Target, the regulatory protein MgsR from Bacillus subtilis: MEQQLTFYSYPSCTSCRKTKHWLKAHQIEFNERHLFRETPTREELKYILSLTTEGIDEILATRSQTFKNLNLNIEEMTVNEVLELLIEKPKLLRRPILVDNKKLVIGYNPGELLKLSKKKTVHQSA

Starting antibody Fv, numbered sequentially along each chain: VH: QVQLVQSGAEVKKPGASVKVSCKAFGYTFNFKRMHWVRQAPGQGLEWVGWIDAFVDMTNYAQKFQGRVTMTRDTSISTAYMELSRLRSDDTAVYYCARAKFGKRGFYIWGQGTMVTVSS VL: DIQMTQSPSSVSASVGDRVTIACRASESIGTKLNWYQQRPGKAPQLLIYAASNLASGVPSRFSGSGSGTDFTLTINSLQPEDFATYYCQQKNSNYVTFGGGTKLEIK

Co-folded model of the target and the binder:
């Protein structure tokens, strides 16, 4: 029974490092995707959005200076325009993003990370 | 600014179907799920379901499974809720509602559509 | 599914009073709780989001608190226009649940 957790990250991101250490400490296997070298595809972004409560709000790094410098009016952009922007400028994505079947975790969040695997693994036994 | 304008009141007989429309004005219509909420006279708010037009998904409250269908026409920024096999206890005001970018909760509500089911 | 229990079902109070309305979730929802005000004959209006944040244009006499399973809406110095029914709501990626409502009557 192998469940592939996809971990979208960037190595210099503090939250990504914390999450990676957490996953390794709990012996949770994952497929790491580098945000710049293996940027999420349009279809992967649509799938992530389908798992959110608030849609694009949950995946945009709206507090970042990169986002603020763009001075965008998201409300006037089409979905296609926003998806293309995220593919072009993956720094606009919140990090990390973890996807496991029908579950989504954004940012370093140990409480939510525990919910990603059916297999209550080593961290419950240690 | 996103505004939601709903179709007019409907009077139906038991066993019929009703289709309520909700037209959105604004570019971000597709980003936010459209929710439907109903309220029987003198009663509380009851969630019916949502449609996510971007990813072509719906989710309905268990009570309405098999009787409700939510669709949309993106070319006219309009969402629809169809309720079939109507009963008298389906008499209610039906609202469409959604969130606003950067905000949580249902910031934007349609004006409501009264559906009356009577013999 | 997550159940939302709201109490009291109604309350009478005078202008100037402090009123507190409770909402309890059947399991932890963190701070993913919203409050709505509905005046008679009108669509509901968002009052508070994420447990404690006032929506745009909401007077400061309204406040929300709580996390996990227990939440409160407080109205300080009740005004005549606060006559309405108040609903709590949880919303997750799959569904929405409303509380049963609290009708506030002002004497």

All structures and binding outcomes here come from prediction, not measurement.

Predicted binding after H:Arg104Pro is better than that of the starting design (H: and L: mark the antibody's heavy and light chains; target residues have no prefix). Both side chains at this CDR-H3 position rest against Glu54, so the contacts do not explain the gain, though proline may steady the loop. This variant becomes the working design.

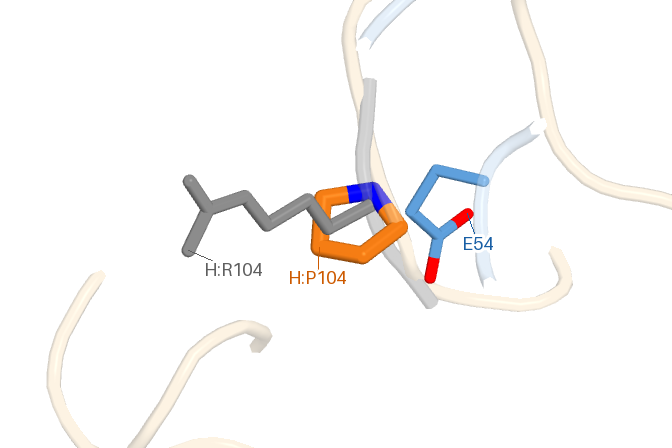
H:Arg104Pro beside Glu54, with the old side chain gray, the new one orange and the target blue. Only one of the repeated predictions is pictured each time, with dashes for its possible hydrogen bonds; a bond that most other predictions lack is treated as absent in the text.

In the computational screen, H:Arg98Tyr + H:Pro104Lys is predicted to weaken binding greatly. Beforehand, H:Pro104 lies against Glu54, while H:Arg98, also in CDR-H3, has no consistent target contact. The variant cannot be placed reliably on the target, so its contacts are unknown and neither replacement can be singled out. The working design stands.

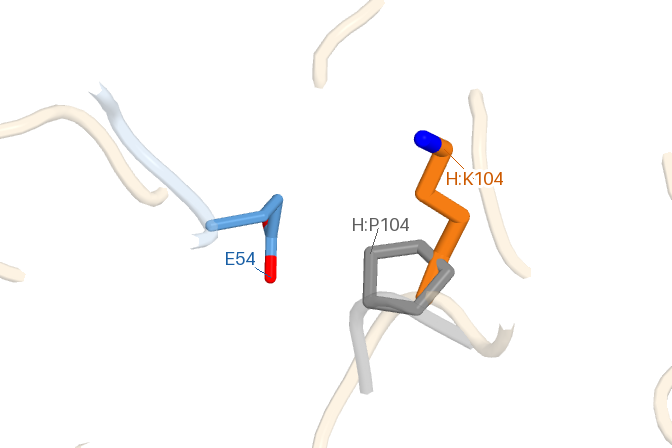
H:Pro104Lys with target Glu54.

Variant H:Phe29Asn + H:Met57Leu behaves in the models as a binder equivalent to the working design. In CDR-H1, H:Asn29 meets Glu75, where phenylalanine had no regular partner, and in CDR-H2, H:Leu57 sits closer against Ser50. However, H:Lys32 loses its hydrogen bond and salt bridge to Glu54, so gains and losses may cancel. Neither replacement is kept.

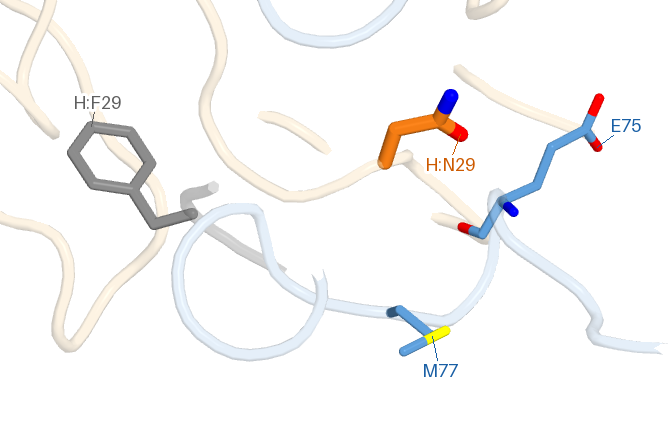
H:Phe29Asn near Glu75 and Met77, with the old binder laid onto the new pose.

L:Ser93Pro renders the modelled binder stickier toward the target. Serine in this CDR-L3 position touches Thr52 and makes a backbone hydrogen bond to Thr53. Proline gives up that bond but lies against both Leu51 and Thr52, suggesting that its nonpolar ring suits this helix end. H:Phe31 also gains contact with Ile74. The replacement is carried forward.

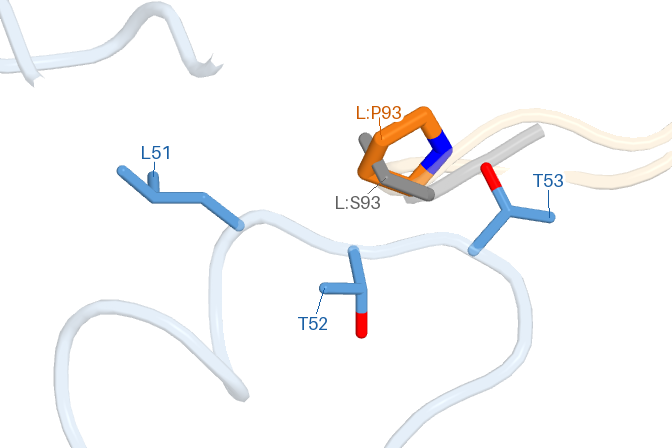
L:Ser93Pro with Leu51, Thr52 and Thr53.

For predicted binding, H:Phe31Tyr + L:Pro93Val is detrimental. In CDR-H1, tyrosine keeps the contacts with Ile56 and Ile74, reaches Val79, and hydrogen-bonds to Glu75 and the Ile74 backbone. L:Val93 restores the backbone bond to Thr53 but leaves Thr52. Elsewhere, H:Met57 parts from Ser50 and H:Phe101 from Thr62. The added bonds may not repay the lost packing, and the pair is dropped.

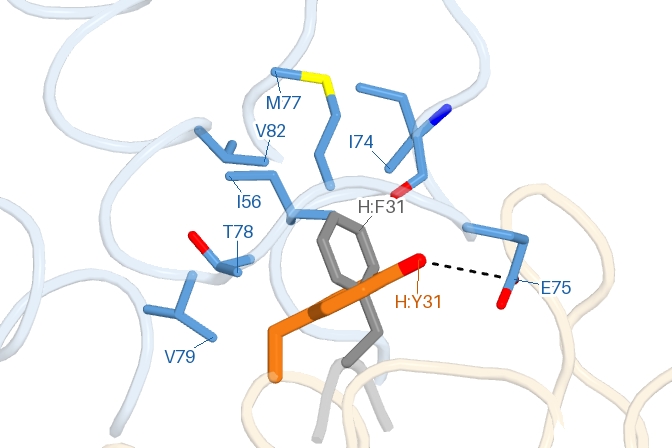
H:Phe31Tyr among Ile56, Ile74, Glu75 and Val79.

Computed binding after H:Val55Phe is on par with that of the working design. The larger CDR-H2 side chain adds Leu49 to valine's contacts with Lys46 and Ser50. Its neighbor H:Phe54 loses Leu49, so one ring may simply take over from another. Valine stays.

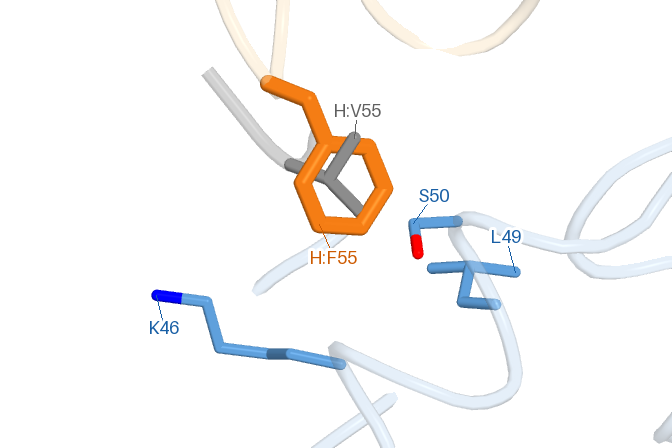
H:Val55Phe with Lys46, Leu49 and Ser50.

H:Lys32His is predicted to weaken binding sharply. This CDR-H1 lysine forms salt bridges with Glu54 and Asp57 and a hydrogen bond to the Glu54 backbone. Histidine, shorter and mostly uncharged, only grazes the two acids, probably leaving them poorly partnered in this variant. The working design keeps lysine.

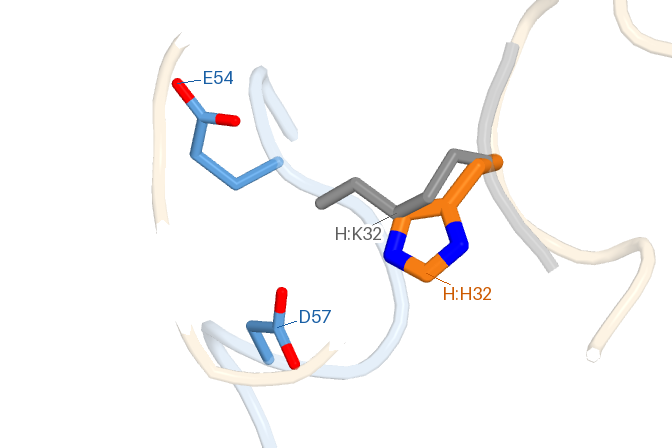
H:Lys32His with Glu54 and Asp57.

Variant H:Val55Leu + L:Gly30Asn behaves as an improved binder in the predictions. Leucine keeps Lys46 and Ser50 and extends to Leu49. In CDR-L1, asparagine hydrogen-bonds to Glu112, where glycine had no lasting contact. H:Arg33 also shifts a hydrogen bond from the backbone of Ser50 to that of Leu49. Either replacement could account for the gain, and both join the working design.

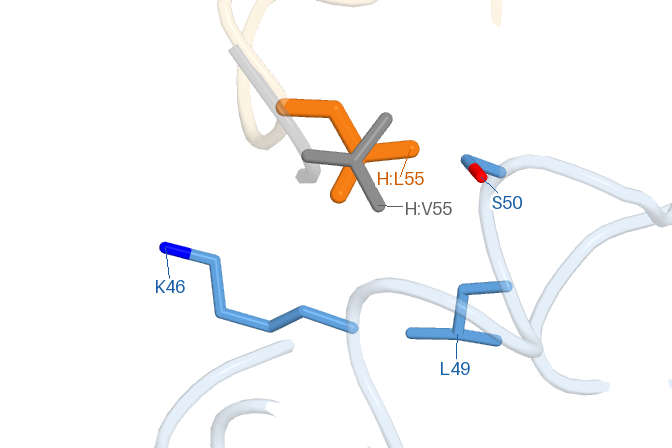
H:Val55Leu with Lys46, Leu49 and Ser50.

L:Ser28Asp leaves the modelled binder no more or less sticky. Serine and aspartate alike only brush Lys115 from CDR-L1, and the added negative charge forms no salt bridge with it. The replacement is not kept.

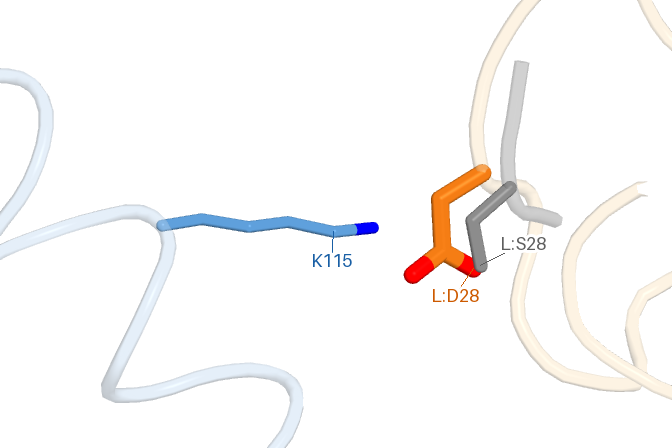
L:Ser28Asp near Lys115.

For computed binding, H:Phe31Tyr alone is neutral. The ring still lies against Ile74 but loses Ile56, and the hydroxyl gains no hydrogen bond to the target. This hydrophobic patch seems to accept either ring in the current setting. Phenylalanine stays.

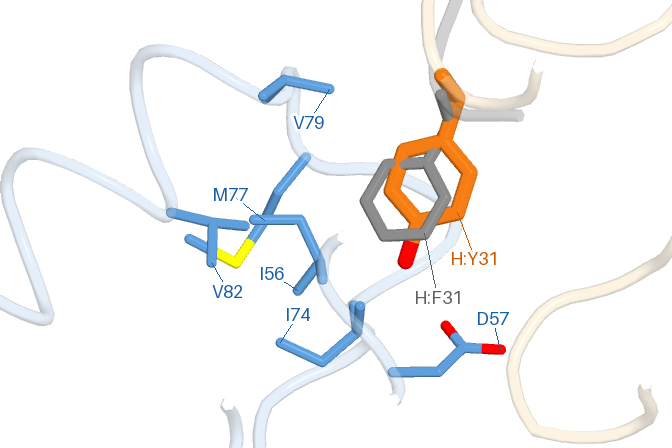
H:Phe31Tyr among Ile56, Ile74, Met77 and Val79.

Predicted binding after H:Phe31Tyr + L:Pro93Val, now alongside H:Leu55 and L:Asn30, is on par with that of the working design. Tyrosine holds Ile56 and Ile74, while valine holds Leu51 and Thr52 and trades packing against Thr53 for a backbone hydrogen bond. Better-preserved packing may explain why the pair fares better than before, but it is not adopted.

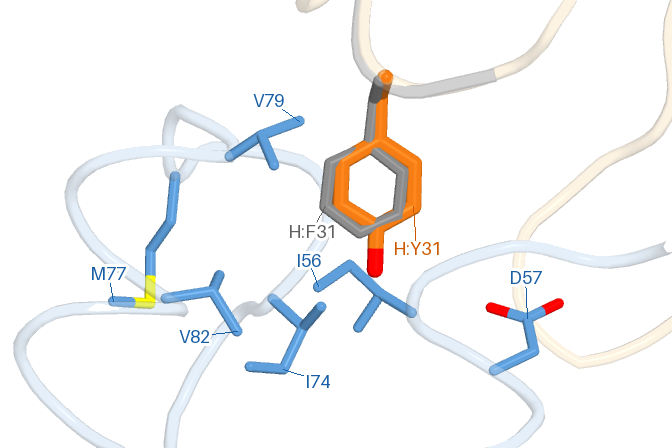
H:Phe31Tyr with Ile56, Asp57, Ile74 and Val82.

The screen predicts that H:Lys100Asn + L:Asn92Gln leaves binding about unchanged. Before and after, the CDR-H3 residue only skims Asp57 and Glu75, and the CDR-L3 residue only skims Thr53. Both side chains appear peripheral, and neither replacement is kept.

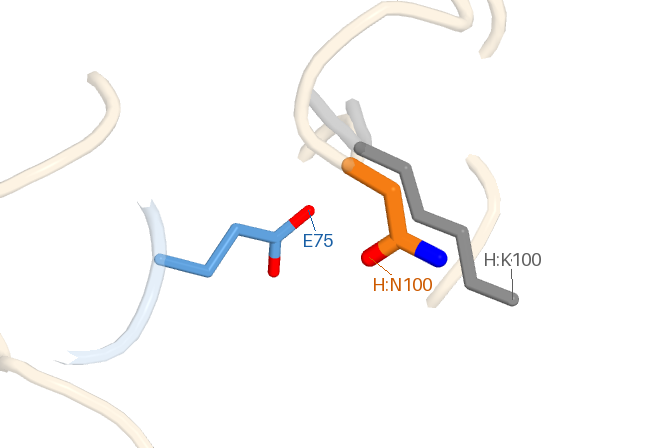
H:Lys100Asn near Glu75.

Variant H:Phe101Val + L:Lys32His behaves in the models as a severely compromised binder. From CDR-H3, H:Phe101 spans Asp57, Leu60, Thr62, Ile74 and Glu75, with a backbone hydrogen bond to Glu75. Valine retains only the packing against Glu75. Neither L:Lys32 nor L:His32 holds a target contact, so losing the ring is the likelier cause, although no variant isolates it. Both replacements are dropped.

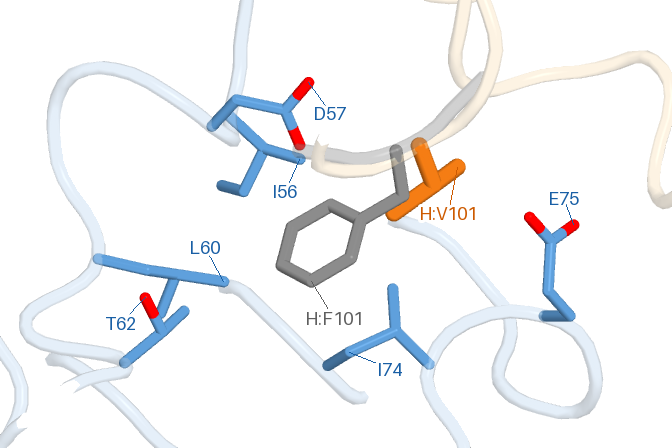
H:Phe101Val among Asp57, Leu60, Thr62, Ile74 and Glu75.

H:Phe54Ser renders the binder about equally sticky in the predictions. The CDR-H2 phenylalanine touches Lys46, Val79, Asn80 and Leu83, whereas serine reaches only Val79. The contacts do not explain why this loss is tolerated. The working design is unchanged.

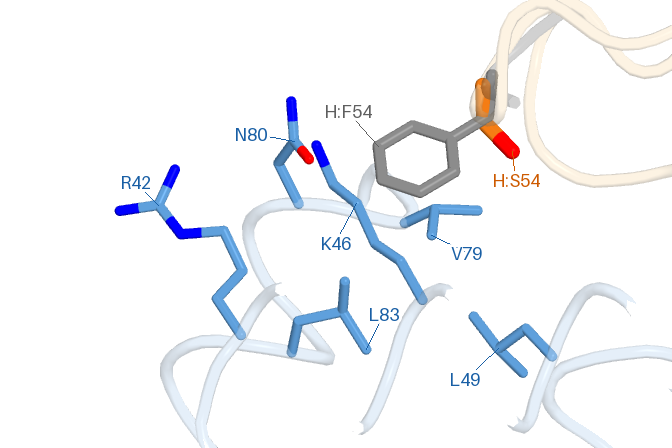
H:Phe54Ser with Lys46, Val79, Asn80 and Leu83.

For predicted binding, H:Thr28His + H:Lys32His is neutral. H:His32 lacks lysine's salt bridges but now touches and hydrogen-bonds to Asp57. Nearby in CDR-H1, H:His28 exchanges threonine's bond to the Glu75 backbone for one to the Glu76 backbone, and lies along Glu76, Met77 and Thr78. These contacts may offset the loss of lysine, though the working design has also changed since H:Lys32His alone. The pair is not kept.

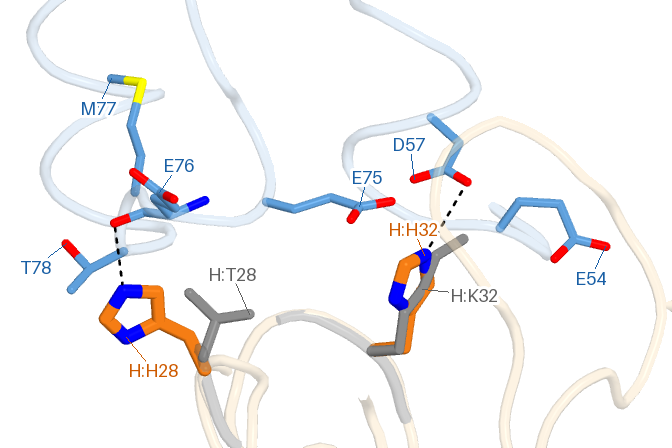
H:Thr28His + H:Lys32His with Glu54, Asp57 and Glu75 through Thr78.

Computed binding after H:Ala99Gly + L:Lys91Leu is worse than that of the working design. In CDR-L3, leucine keeps lysine's contact with Thr53 but cannot form its salt bridge to Glu54. In CDR-H3, glycine loses alanine's faint touch on Glu54, and H:Pro104 leaves that residue too. A looser hold on Glu54 is a plausible cause, to which either replacement could contribute. Neither is carried forward.

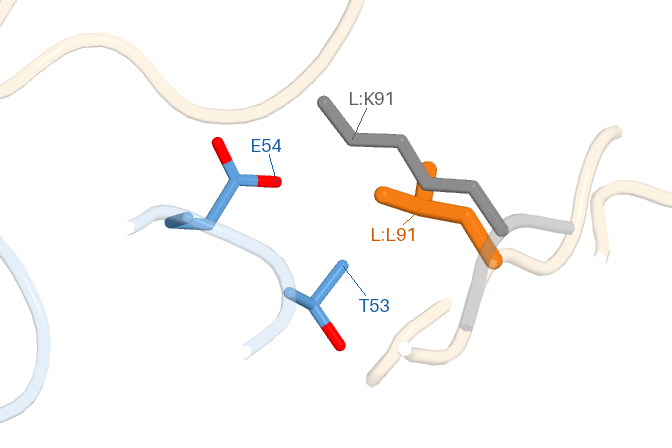
L:Lys91Leu with Thr53 and Glu54.

The best design overall carries H:Val55Leu + H:Arg104Pro + L:Gly30Asn + L:Ser93Pro, has a confidently modelled interface, and is predicted to bind far better than the start: VH: QVQLVQSGAEVKKPGASVKVSCKAFGYTFNFKRMHWVRQAPGQGLEWVGWIDAFLDMTNYAQKFQGRVTMTRDTSISTAYMELSRLRSDDTAVYYCARAKFGKPGFYIWGQGTMVTVSS VL: DIQMTQSPSSVSASVGDRVTIACRASESINTKLNWYQQRPGKAPQLLIYAASNLASGVPSRFSGSGSGTDFTLTINSLQPEDFATYYCQQKNPNYVTFGGGTKLEIK

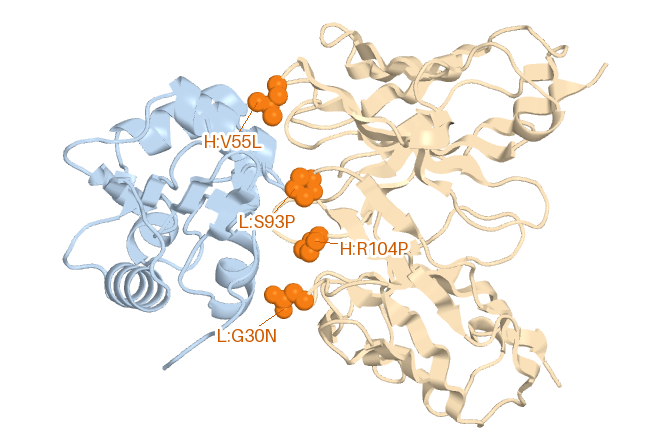
The final complex, with the target pale blue, the binder pale orange and side chains that differ from the start as orange spheres.

Against MgsR, the predictions favor positive side chains facing Glu54 and Asp57, with H:Lys32 bridging both and L:Lys91 joining at Glu54. They also favor a large hydrophobic ring, H:Phe101, across Leu60, Thr62 and Ile74, with aromatic H:Phe31 beside Ile56 and Ile74. H:Pro104 against Glu54 and L:Pro93 against Leu51 and Thr52 each help as single replacements. Nonpolar H:Leu55 at Leu49 and hydrogen-bonding L:Asn30 at Glu112 are supported only as a pair.

The models argue against shrinking H:Phe101 or removing either lysine without compensating contacts, although the evidence for H:Phe101 and L:Lys91 comes from double replacements. They also disfavor H:Arg98Tyr + H:Pro104Lys. More contact is not always better: a ring in place of H:Val55 brings no predicted gain, and removing the ring of H:Phe54 carries no clear predicted cost.